Nanobody replacements against the Mesorhizobium protein Msr8512

The binder covers a largely helical surface of Msr8512, a protein from Mesorhizobium, where nonpolar side chains lie among amides and acidic groups. It is a 124-residue nanobody, with three loops (CDR1, CDR2 and CDR3) carried on a framework.

Target sequence, possibly one domain of the protein: MTDSMLPILRQLHDADGDRARADILLRMPDAVVMTFHPVIDAACHRAGFEAGANFLAVRVSLSLAVRDGKGQPPAELAIVAEQFRIGMAEFSAGAS

Starting nanobody: QVQLVESGGGLVQAGGSLRLSCAASGRTSSILNPGWFRQAPGKEREFVAAILVSFGRAYYADSVKGRFTISRDNAKNTVYLQMNSLKPEDTAVYYCAAIVAYSPNSPKGIYIYWGQGTQVTVSS

Computed backbone of the complex, before any changes:
């Protein structure tokens, strides 16, 4: 069977529940996120996983942010991204 | 599109308490991480506390853990910062911040909206 969808995107589409979706989103490489964020966003919204869509928005924003003279992202955005990462990791593991 | 108004700042003696409020108006349903930053004279603005709305999880800077508590009243679109056991080192302008995703008038990503700030002064 020919499958034109990347395996990790197929895994997201087929995931059983939001905890599984969270785990898959955490594992996505930045290159996949940046290339396919419209597809990932649609999958989150179809599942009603708004936290996933918000996490995606934060990751895209972090990736697009112009770095400072030391090569670092804006400090406030980096803090927000880390908070979302921790929150998603806790959610996927069943700790909240 | 989101307006933030802080209140509750003032002068207090060390060991005392203050409660800051941040009322949000406008497109408040899109706020992801309402919270607080502070800036002391001559220093960079630093993170204090925030709530990740998606999971109801609170985050605190190490310097305020156990002394400050952040809470949210969804019905009033208001975030509170209860500051206990205040120290002179807590003296700063406190800024309410709200992170918003997917604004209709902006590129894909997030925006940070800031309040005007409220002064907190802790005397020894």
């Amino acid at each position: 069977m020919t499958d034109s969808m990347l395996p990790i995107l197929r895994q997201l589409h087929d995931a059983d529940g939001d905890r599984a979706r969270a785990d898959i989103l955490l594992r996505m490489p930045d290159a996949v996120v940046m290339t396919f964020h419209p597809v990932i966003d649609a999958a989150c919204h179809r599942a009603g996983f708004e936290a996933g869509a918000n996490f995606l928005a934060v990751r895209v924003s972090l990736s697009l942010a112009v770095r400072d003279g030391k090569g670092q992202p804006p400090a406030e955005l980096a803090i927000v991204a880390e908070q979302f990462r921790i929150g998603m990791a806790e959610f996927s593991a069943g700790a909240s | 599109q989101v307006q933030l108004v802080e209140s509750g700042g003032g002068l207090v003696q060390a060991g005392g308490s203050l409660r800051l409020s941040c009322a949000a108006s406008g497109r408040t349903s899109s706020i992801l991480n309402p919270g607080w930053f502070r800036q002391a004279p001559g220093k960079e603005r630093e993170f204090v506390a925030a709530i990740l709305v998606s999971f109801g999880r609170a985050y605190y800077a190490d310097s305020v853990k156990g002394r400050f508590t952040i809470s949210r009243d969804n019905a009033k679109n208001t975030v509170y910062l209860q500051m206990n056991s205040l120290k002179p080192e807590d003296t700063a302008v406190y800024y309410c911040a709200a992170i918003v995703a997917y604004s209709p008038n902006s590129p894909k990503g997030i925006y940070i909206y800031w309040g005007q700030g409220t002064q907190v002064t802790v005397s020894s």

Every structure and every effect on binding here comes from computation, not from experiment. Numbering runs sequentially along each chain rather than following an antibody scheme. Target residues are marked as such, and all others belong to the binder. Each round modifies the best design so far and is compared with it; replacements carry forward only where stated.

1. Q: What follows from A to R at position 50, L to V at position 52 and S to I at position 54, all in CDR2? A: Predicted binding is greatly reduced. Originally, A50 grazes target Q83, L52 lies against target F84, and S54 meets target A51. The variant cannot be placed reliably, so crowding by the long arginine is only one possibility.

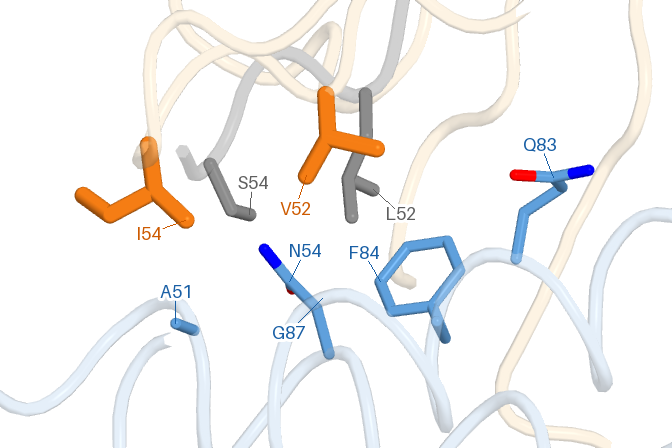
S to I at position 54 and L to V at position 52 near target A51 and F84, with old side chains gray, new ones orange and target residues blue. Throughout, dashed lines are the polar contacts of just the one model drawn; the text goes by what most predictions agree on, which may be fewer bonds.

2. Q: How does N to F at position 33, in CDR1, fare? A: Predicted binding is sharply reduced. The ring touches target I79, V80 and Q83 but cannot make asparagine's hydrogen bond to Q83. L32 also leaves target F84, Y59 loses its bond to the target Q83 backbone, and I110 leaves target A57. This ring seems to unsettle its neighbours without offering a polar anchor in return.

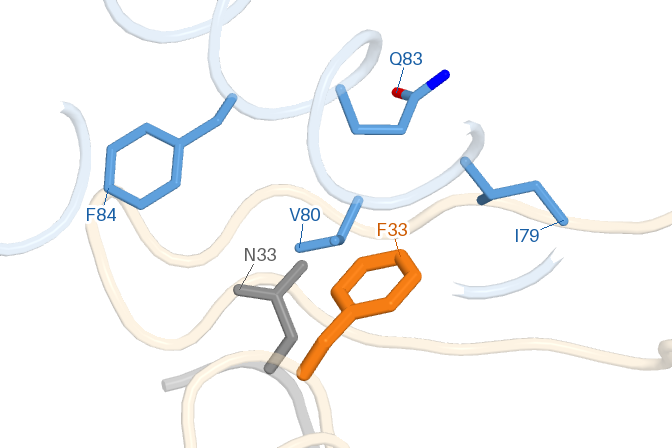
N to F at position 33, with target I79, V80, Q83 and F84.

3. Q: What about I to R at position 99, in CDR3? A: This greatly reduces predicted binding. I99 rests on target V80, a natural pairing of two nonpolar side chains. No dependable complex emerges with arginine, plausibly because a long, charged group is costly to bury there.

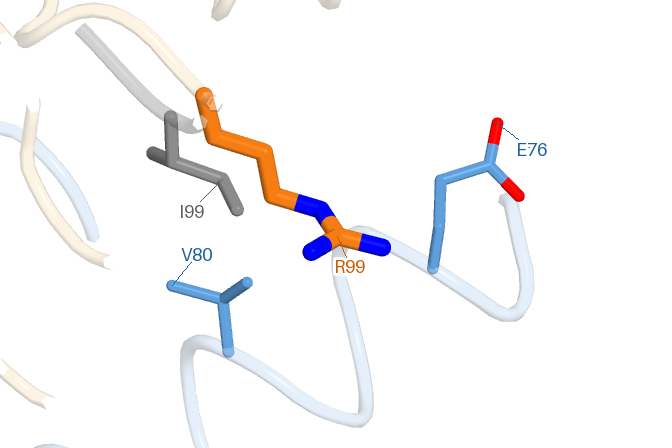
I to R at position 99, with target E76 and V80.

4. Q: What comes of L to W at position 32 in CDR1, with I to Q at position 99 and G to V at position 109 in CDR3? A: Predicted binding is much reduced. L32 normally contacts target N54 and F84, I99 covers target V80, and G109 brushes target S61. The new arrangement is uncertain, and either the added bulk or the polar glutamine could be responsible.

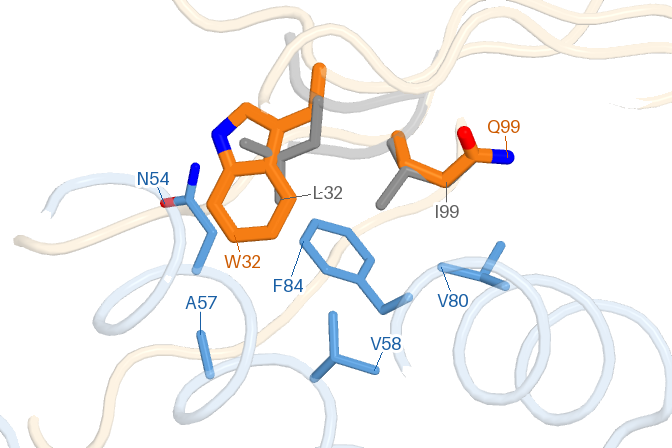
L to W at position 32 and I to Q at position 99, with target N54, V80 and F84.

5. Q: What happens with L to R at position 32, L to F at position 52 and A to V at position 101, one in each loop? A: The reduction in predicted binding is large. R32 trades target N54 and F84 for a salt bridge to target E50. F52 extends from target F84 to A51, G87 and M88, while V101, like the alanine, only skims target N54. The binder shifts, separating R57 from target E90 and framework F37 from target E76, which may outweigh the gains.

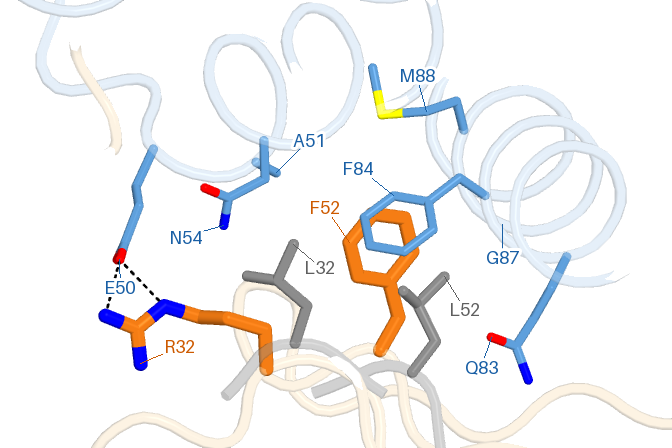
L to F at position 52 and L to R at position 32, with target E50, F84 and M88.

6. Q: How do N to S at position 33 in CDR1 and S to R at position 54 in CDR2 perform? A: Predicted binding is essentially unchanged. The short S33 gives up the hydrogen bond to target Q83, although R57 now makes one. R54 keeps contact with target A51 and adds a salt bridge to target E50. Gains and losses may cancel.

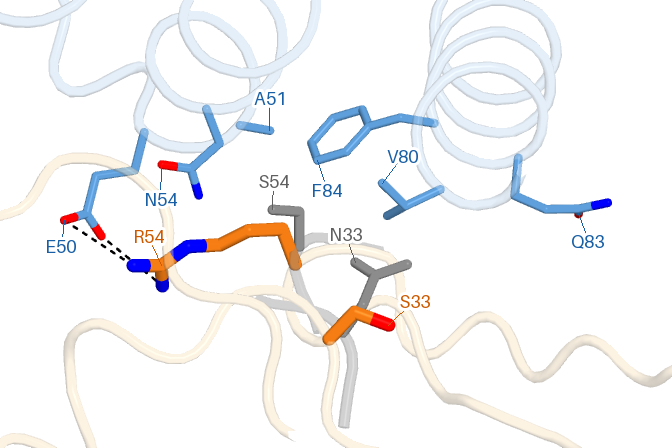
S to R at position 54 and N to S at position 33, with target E50, A51 and Q83.

7. Q: What results from N to P at position 33 in CDR1 and Y to D at position 59 in CDR2? A: Predicted binding is severely reduced. Both original residues hydrogen-bond to target Q83, and Y59 also lies on target Q83 and I86. No trustworthy structure results. Proline restricts the backbone and aspartate substitutes charge for a ring, so either could be at fault.

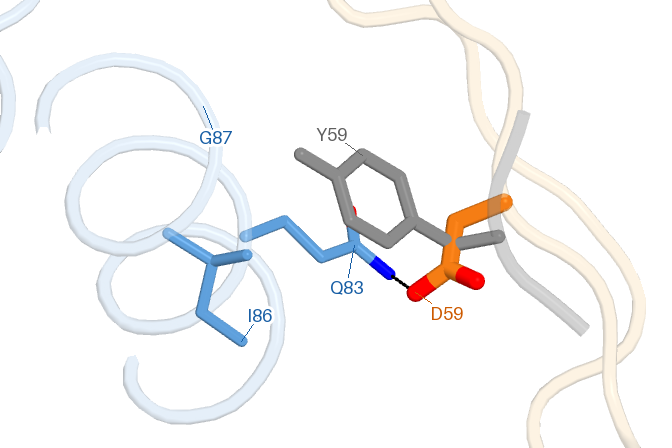
Y to D at position 59, with target Q83, I86 and G87.

8. Q: Within CDR3, what is the effect of A to S at position 101, G to L at position 109 and I to A at position 112? A: Together they greatly reduce predicted binding. S101 remains peripheral, L109 reaches target N54, A57 and V58, and A112 loses isoleucine's contact with target E76. The binder moves, and both L32 and L52 come off target F84, suggesting that the new packing displaces more useful packing.

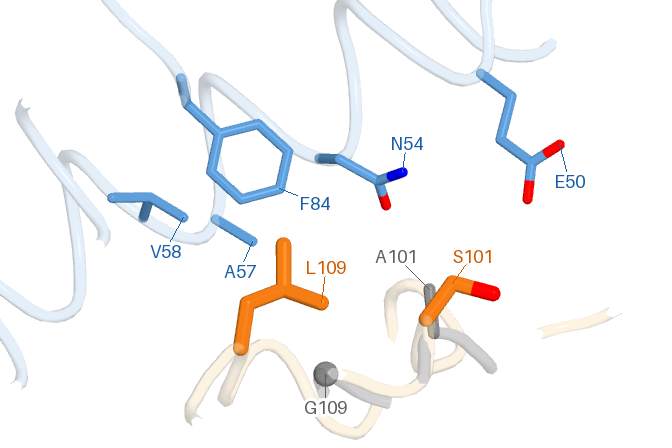
G to L at position 109 and A to S at position 101, with target N54, A57 and V58 and the old binder superimposed on the new pose.

9. Q: What about A to K at position 50 and Y to N at position 59 in CDR2, plus G to Y at position 109 in CDR3? A: Predicted binding is strongly reduced. K50 still only grazes target Q83, and Y109 finds no lasting partner. N59 hydrogen-bonds to target Q83 but lacks the ring's packing against Q83 and I86, a possible contributor to the loss.

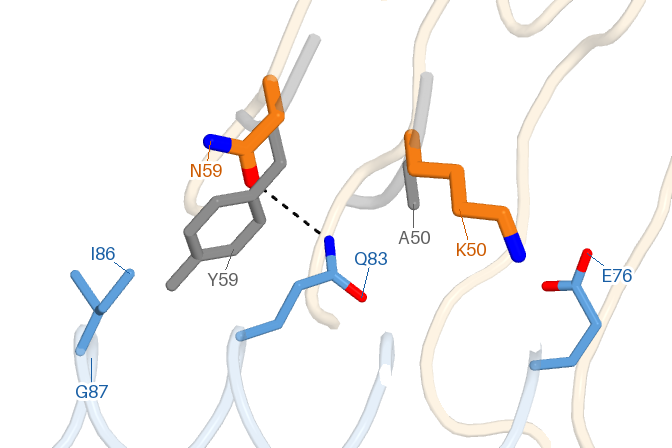
Y to N at position 59 and A to K at position 50, with target Q83 and I86.

10. Q: What follows from L to I at position 52 in CDR2, with K to Y at position 108 and I to S at position 110 in CDR3? A: Predicted binding is reduced. I52 keeps target F84 and adds Q83, while neither residue at 108 engages steadily. S110 retains the backbone hydrogen bond to target S61 and adds another, but abandons packing on target A57, V58 and L77. N33 also loses its bond to target Q83. Uncovering the nonpolar patch is a plausible cost.

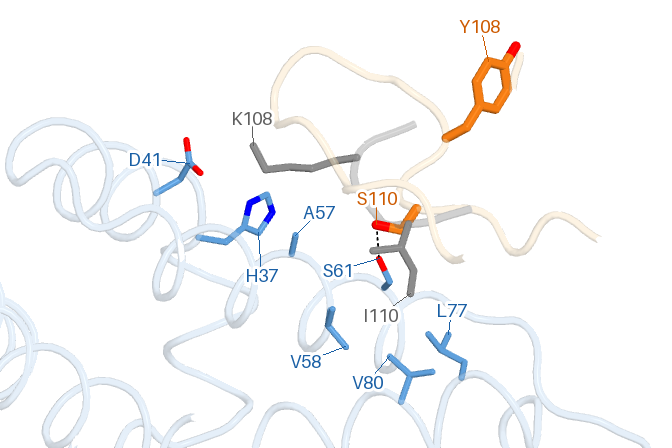
I to S at position 110 and K to Y at position 108, with target A57, V58, S61 and L77.

11. Q: How does R to K at position 57, in CDR2, fare? A: Predicted binding stays about the same. Lysine preserves the packing and salt bridge with target E90, so either positive side chain appears to serve. Elsewhere, P104 gains target A57 as L32 loses target F84.

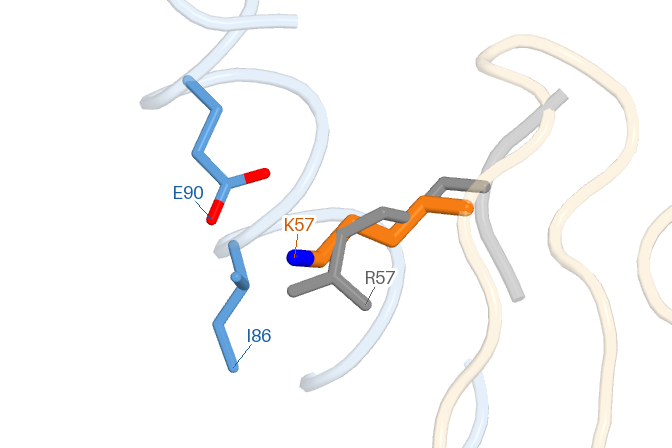
R to K at position 57, with target I86 and E90.

12. Q: What does F to L at position 55, in CDR2, do? A: It reduces predicted binding. Both side chains touch target A51, G87, M88 and F91, so the contact partners alone do not explain the difference. The broader aromatic ring probably fills this nonpolar site more completely.

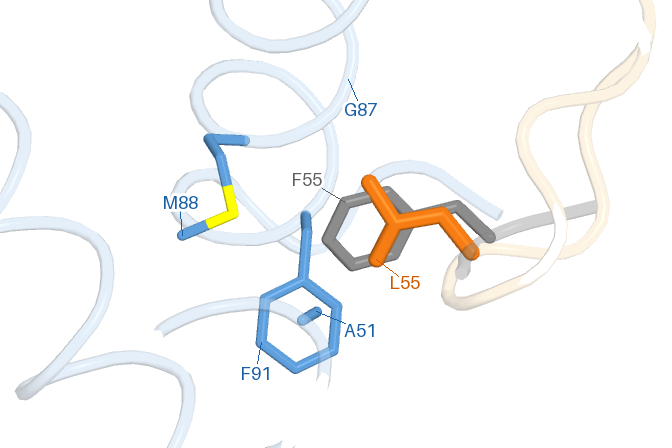
F to L at position 55, with target A51, G87, M88 and F91.

13. Q: What comes of L to I at position 32 and N to Y at position 33 in CDR1, with I to V at position 110 in CDR3? A: Predicted binding is improved, and all three replacements carry forward. I32 keeps target N54 and F84. Y33 packs against target V80, Q83 and F84 while still hydrogen-bonding to Q83, a combination phenylalanine cannot offer. V110 loses some reach but retains target A57, V58 and the backbone bond to target S61; I112 leaves target E76. Tyrosine is an appealing explanation, but its effect is not isolated.

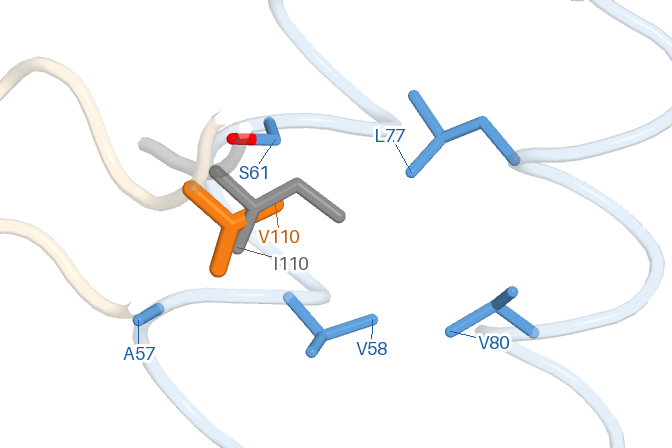
I to V at position 110, with target A57, V58, S61 and L77.

14. Q: How do L to I at position 52 in CDR2 and K to R at position 108 in CDR3 perform? A: They improve predicted binding and both join the best design so far. I52 touches target Q83 and F84, as leucine does by this stage. Whereas K108 skims target V60 and S61, R108 lies against target H37. The gain could come from that contact or from a closer fit of the branched isoleucine.

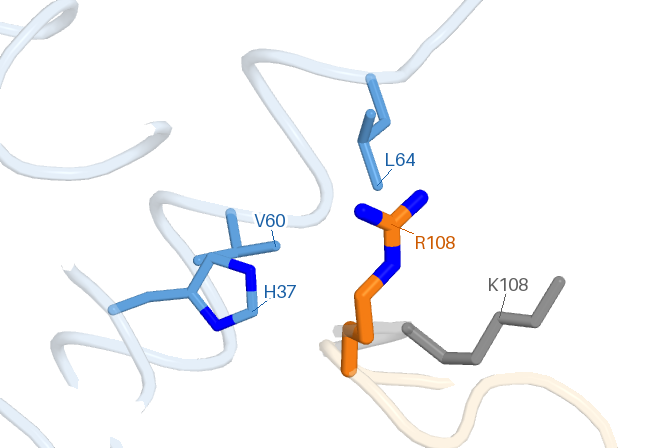
K to R at position 108, with target H37, V60 and L64.

15. Q: What happens with Y to I at position 59 in CDR2, plus Y to F at position 102 and V to R at position 110 in CDR3? A: Predicted binding is greatly reduced, and no reliable complex is obtained. Beforehand, Y59 rests on target Q83, Y102 hydrogen-bonds to target D41 and the A53 backbone, and V110 covers target A57 and V58. Removing a ring, deleting a bonding hydroxyl and putting charge on a nonpolar patch could each hurt.

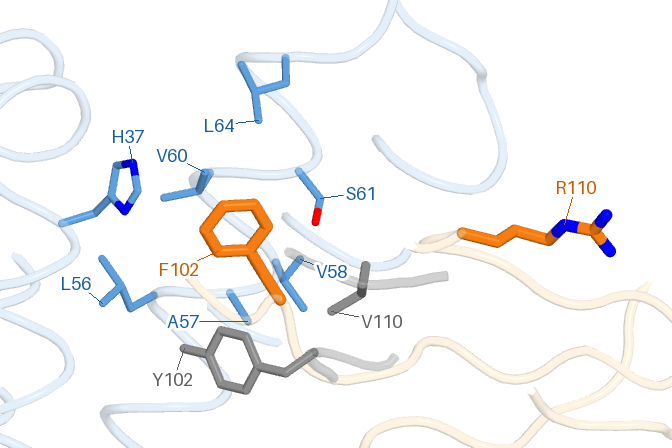
Y to F at position 102 and V to R at position 110, with target H37, A57, V58 and S61.

16. Q: In CDR2, what results from S to R at position 54 and F to P at position 55? A: There is a large reduction in predicted binding. R54 leaves target A51 and bridges to target E50, while P55 loses all of phenylalanine's packing on target A51, G87, M88 and F91. Since R54 is tolerated in round 6 and even leucine at 55 is costly, proline is the likelier cause.

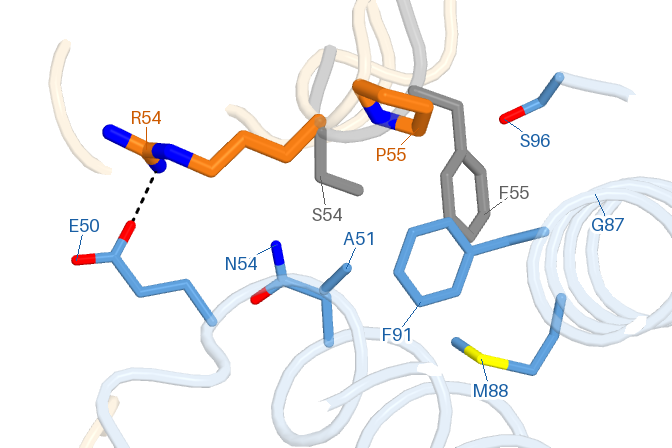
F to P at position 55 and S to R at position 54, with target E50, A51, M88 and F91.

17. Q: What is the effect of Y to F at position 59, in CDR2? A: Predicted binding is improved, and the replacement is kept. In the best design so far, Y59 packs on target Q83 but no longer hydrogen-bonds to it. F59 contacts both target Q83 and I86. Dropping an unused hydroxyl may let the ring settle against the nonpolar I86.

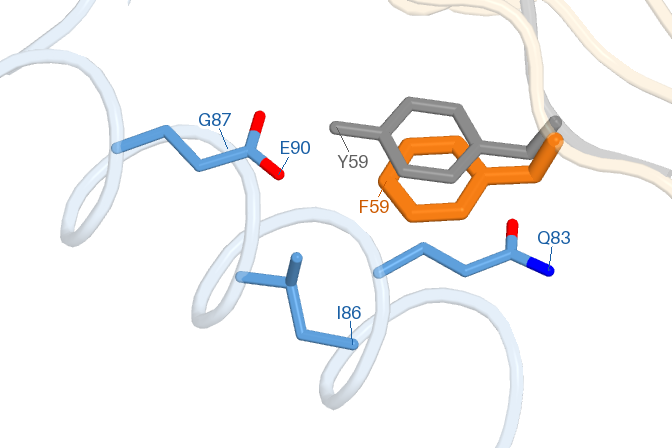
Y to F at position 59, with target Q83, I86, G87 and E90.

18. Q: What about I to M at position 52 in CDR2, with I to V at position 99 and P to A at position 107 in CDR3? A: Predicted binding is roughly unchanged. M52 holds target F84 but loses Q83, V99 still covers target V80, and A107, replacing an unengaged proline, brushes target H37 and V60. Preserving the main nonpolar contacts seems sufficient to hold the design level.

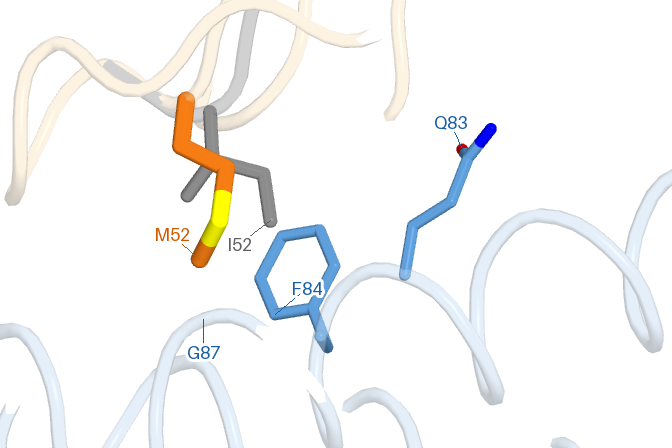
I to M at position 52, with target Q83, F84 and G87.

19. Q: How do S to D at position 106 and R to H at position 108, both in CDR3, fare? A: They leave predicted binding much as it was. S106 has no steady partner, and D106 merely grazes target S61. H108 rests on target H37, which R108 now touches only lightly. This edge of the interface appears tolerant.

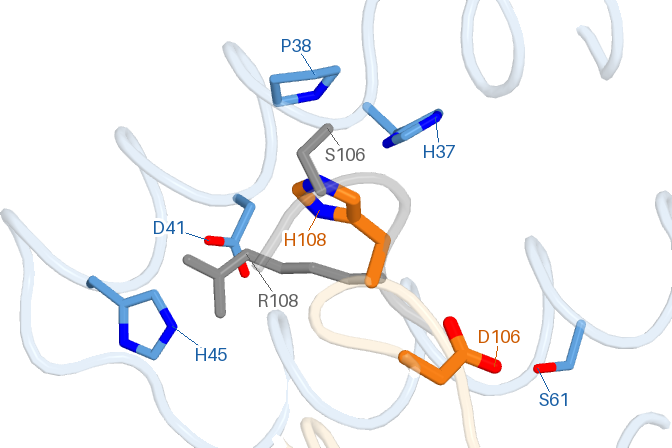
R to H at position 108 and S to D at position 106, with target H37, D41 and S61.

The overall best is the design from round 17, which carries I32, Y33, I52, F59, R108 and V110. Its modelled interface is confident, and its predicted binding is greatly improved over the start.

Final nanobody: QVQLVESGGGLVQAGGSLRLSCAASGRTSSIIYPGWFRQAPGKEREFVAAIIVSFGRAFYADSVKGRFTISRDNAKNTVYLQMNSLKPEDTAVYYCAAIVAYSPNSPRGVYIYWGQGTQVTVSS

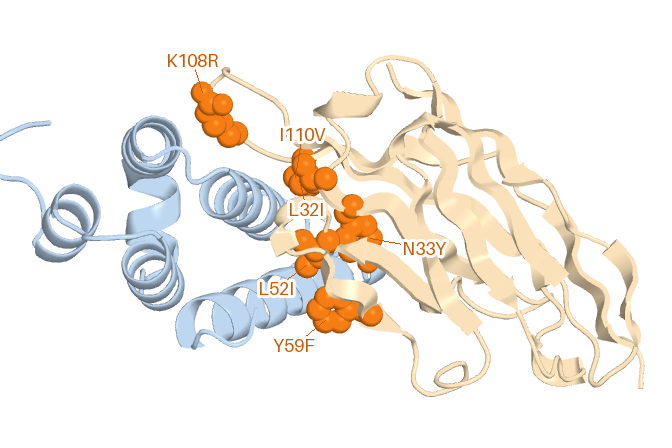
The final complex, with the target pale blue, the binder pale orange and side chains that differ from the start as orange spheres.

For this target, the predictions favor nonpolar coverage with a few polar anchors. Medium aliphatic residues at 32 and 52 flank target F84, while tyrosine at 33 both packs against and hydrogen-bonds to target Q83. Phenylalanine suits position 55, beside target M88 and F91, and position 59, on target Q83 and I86. Isoleucine or valine fits at 99, against target V80, and at 110, against target A57 and V58 with a backbone bond to target S61. A positive residue at 57 pairs with target E90. In the framework, F37 and W114 meet target E76, and F47 meets target I79 and Q83.

The predictions argue against arginine at 99, phenylalanine at 33 and smaller side chains at 55. They also disfavor larger residues at 50 or 109, polar residues at 110 and loss of the ring at 59, although those appear only in combined replacements. An added salt bridge or hydrogen bond is not expected to rescue a design that gives up its central packing.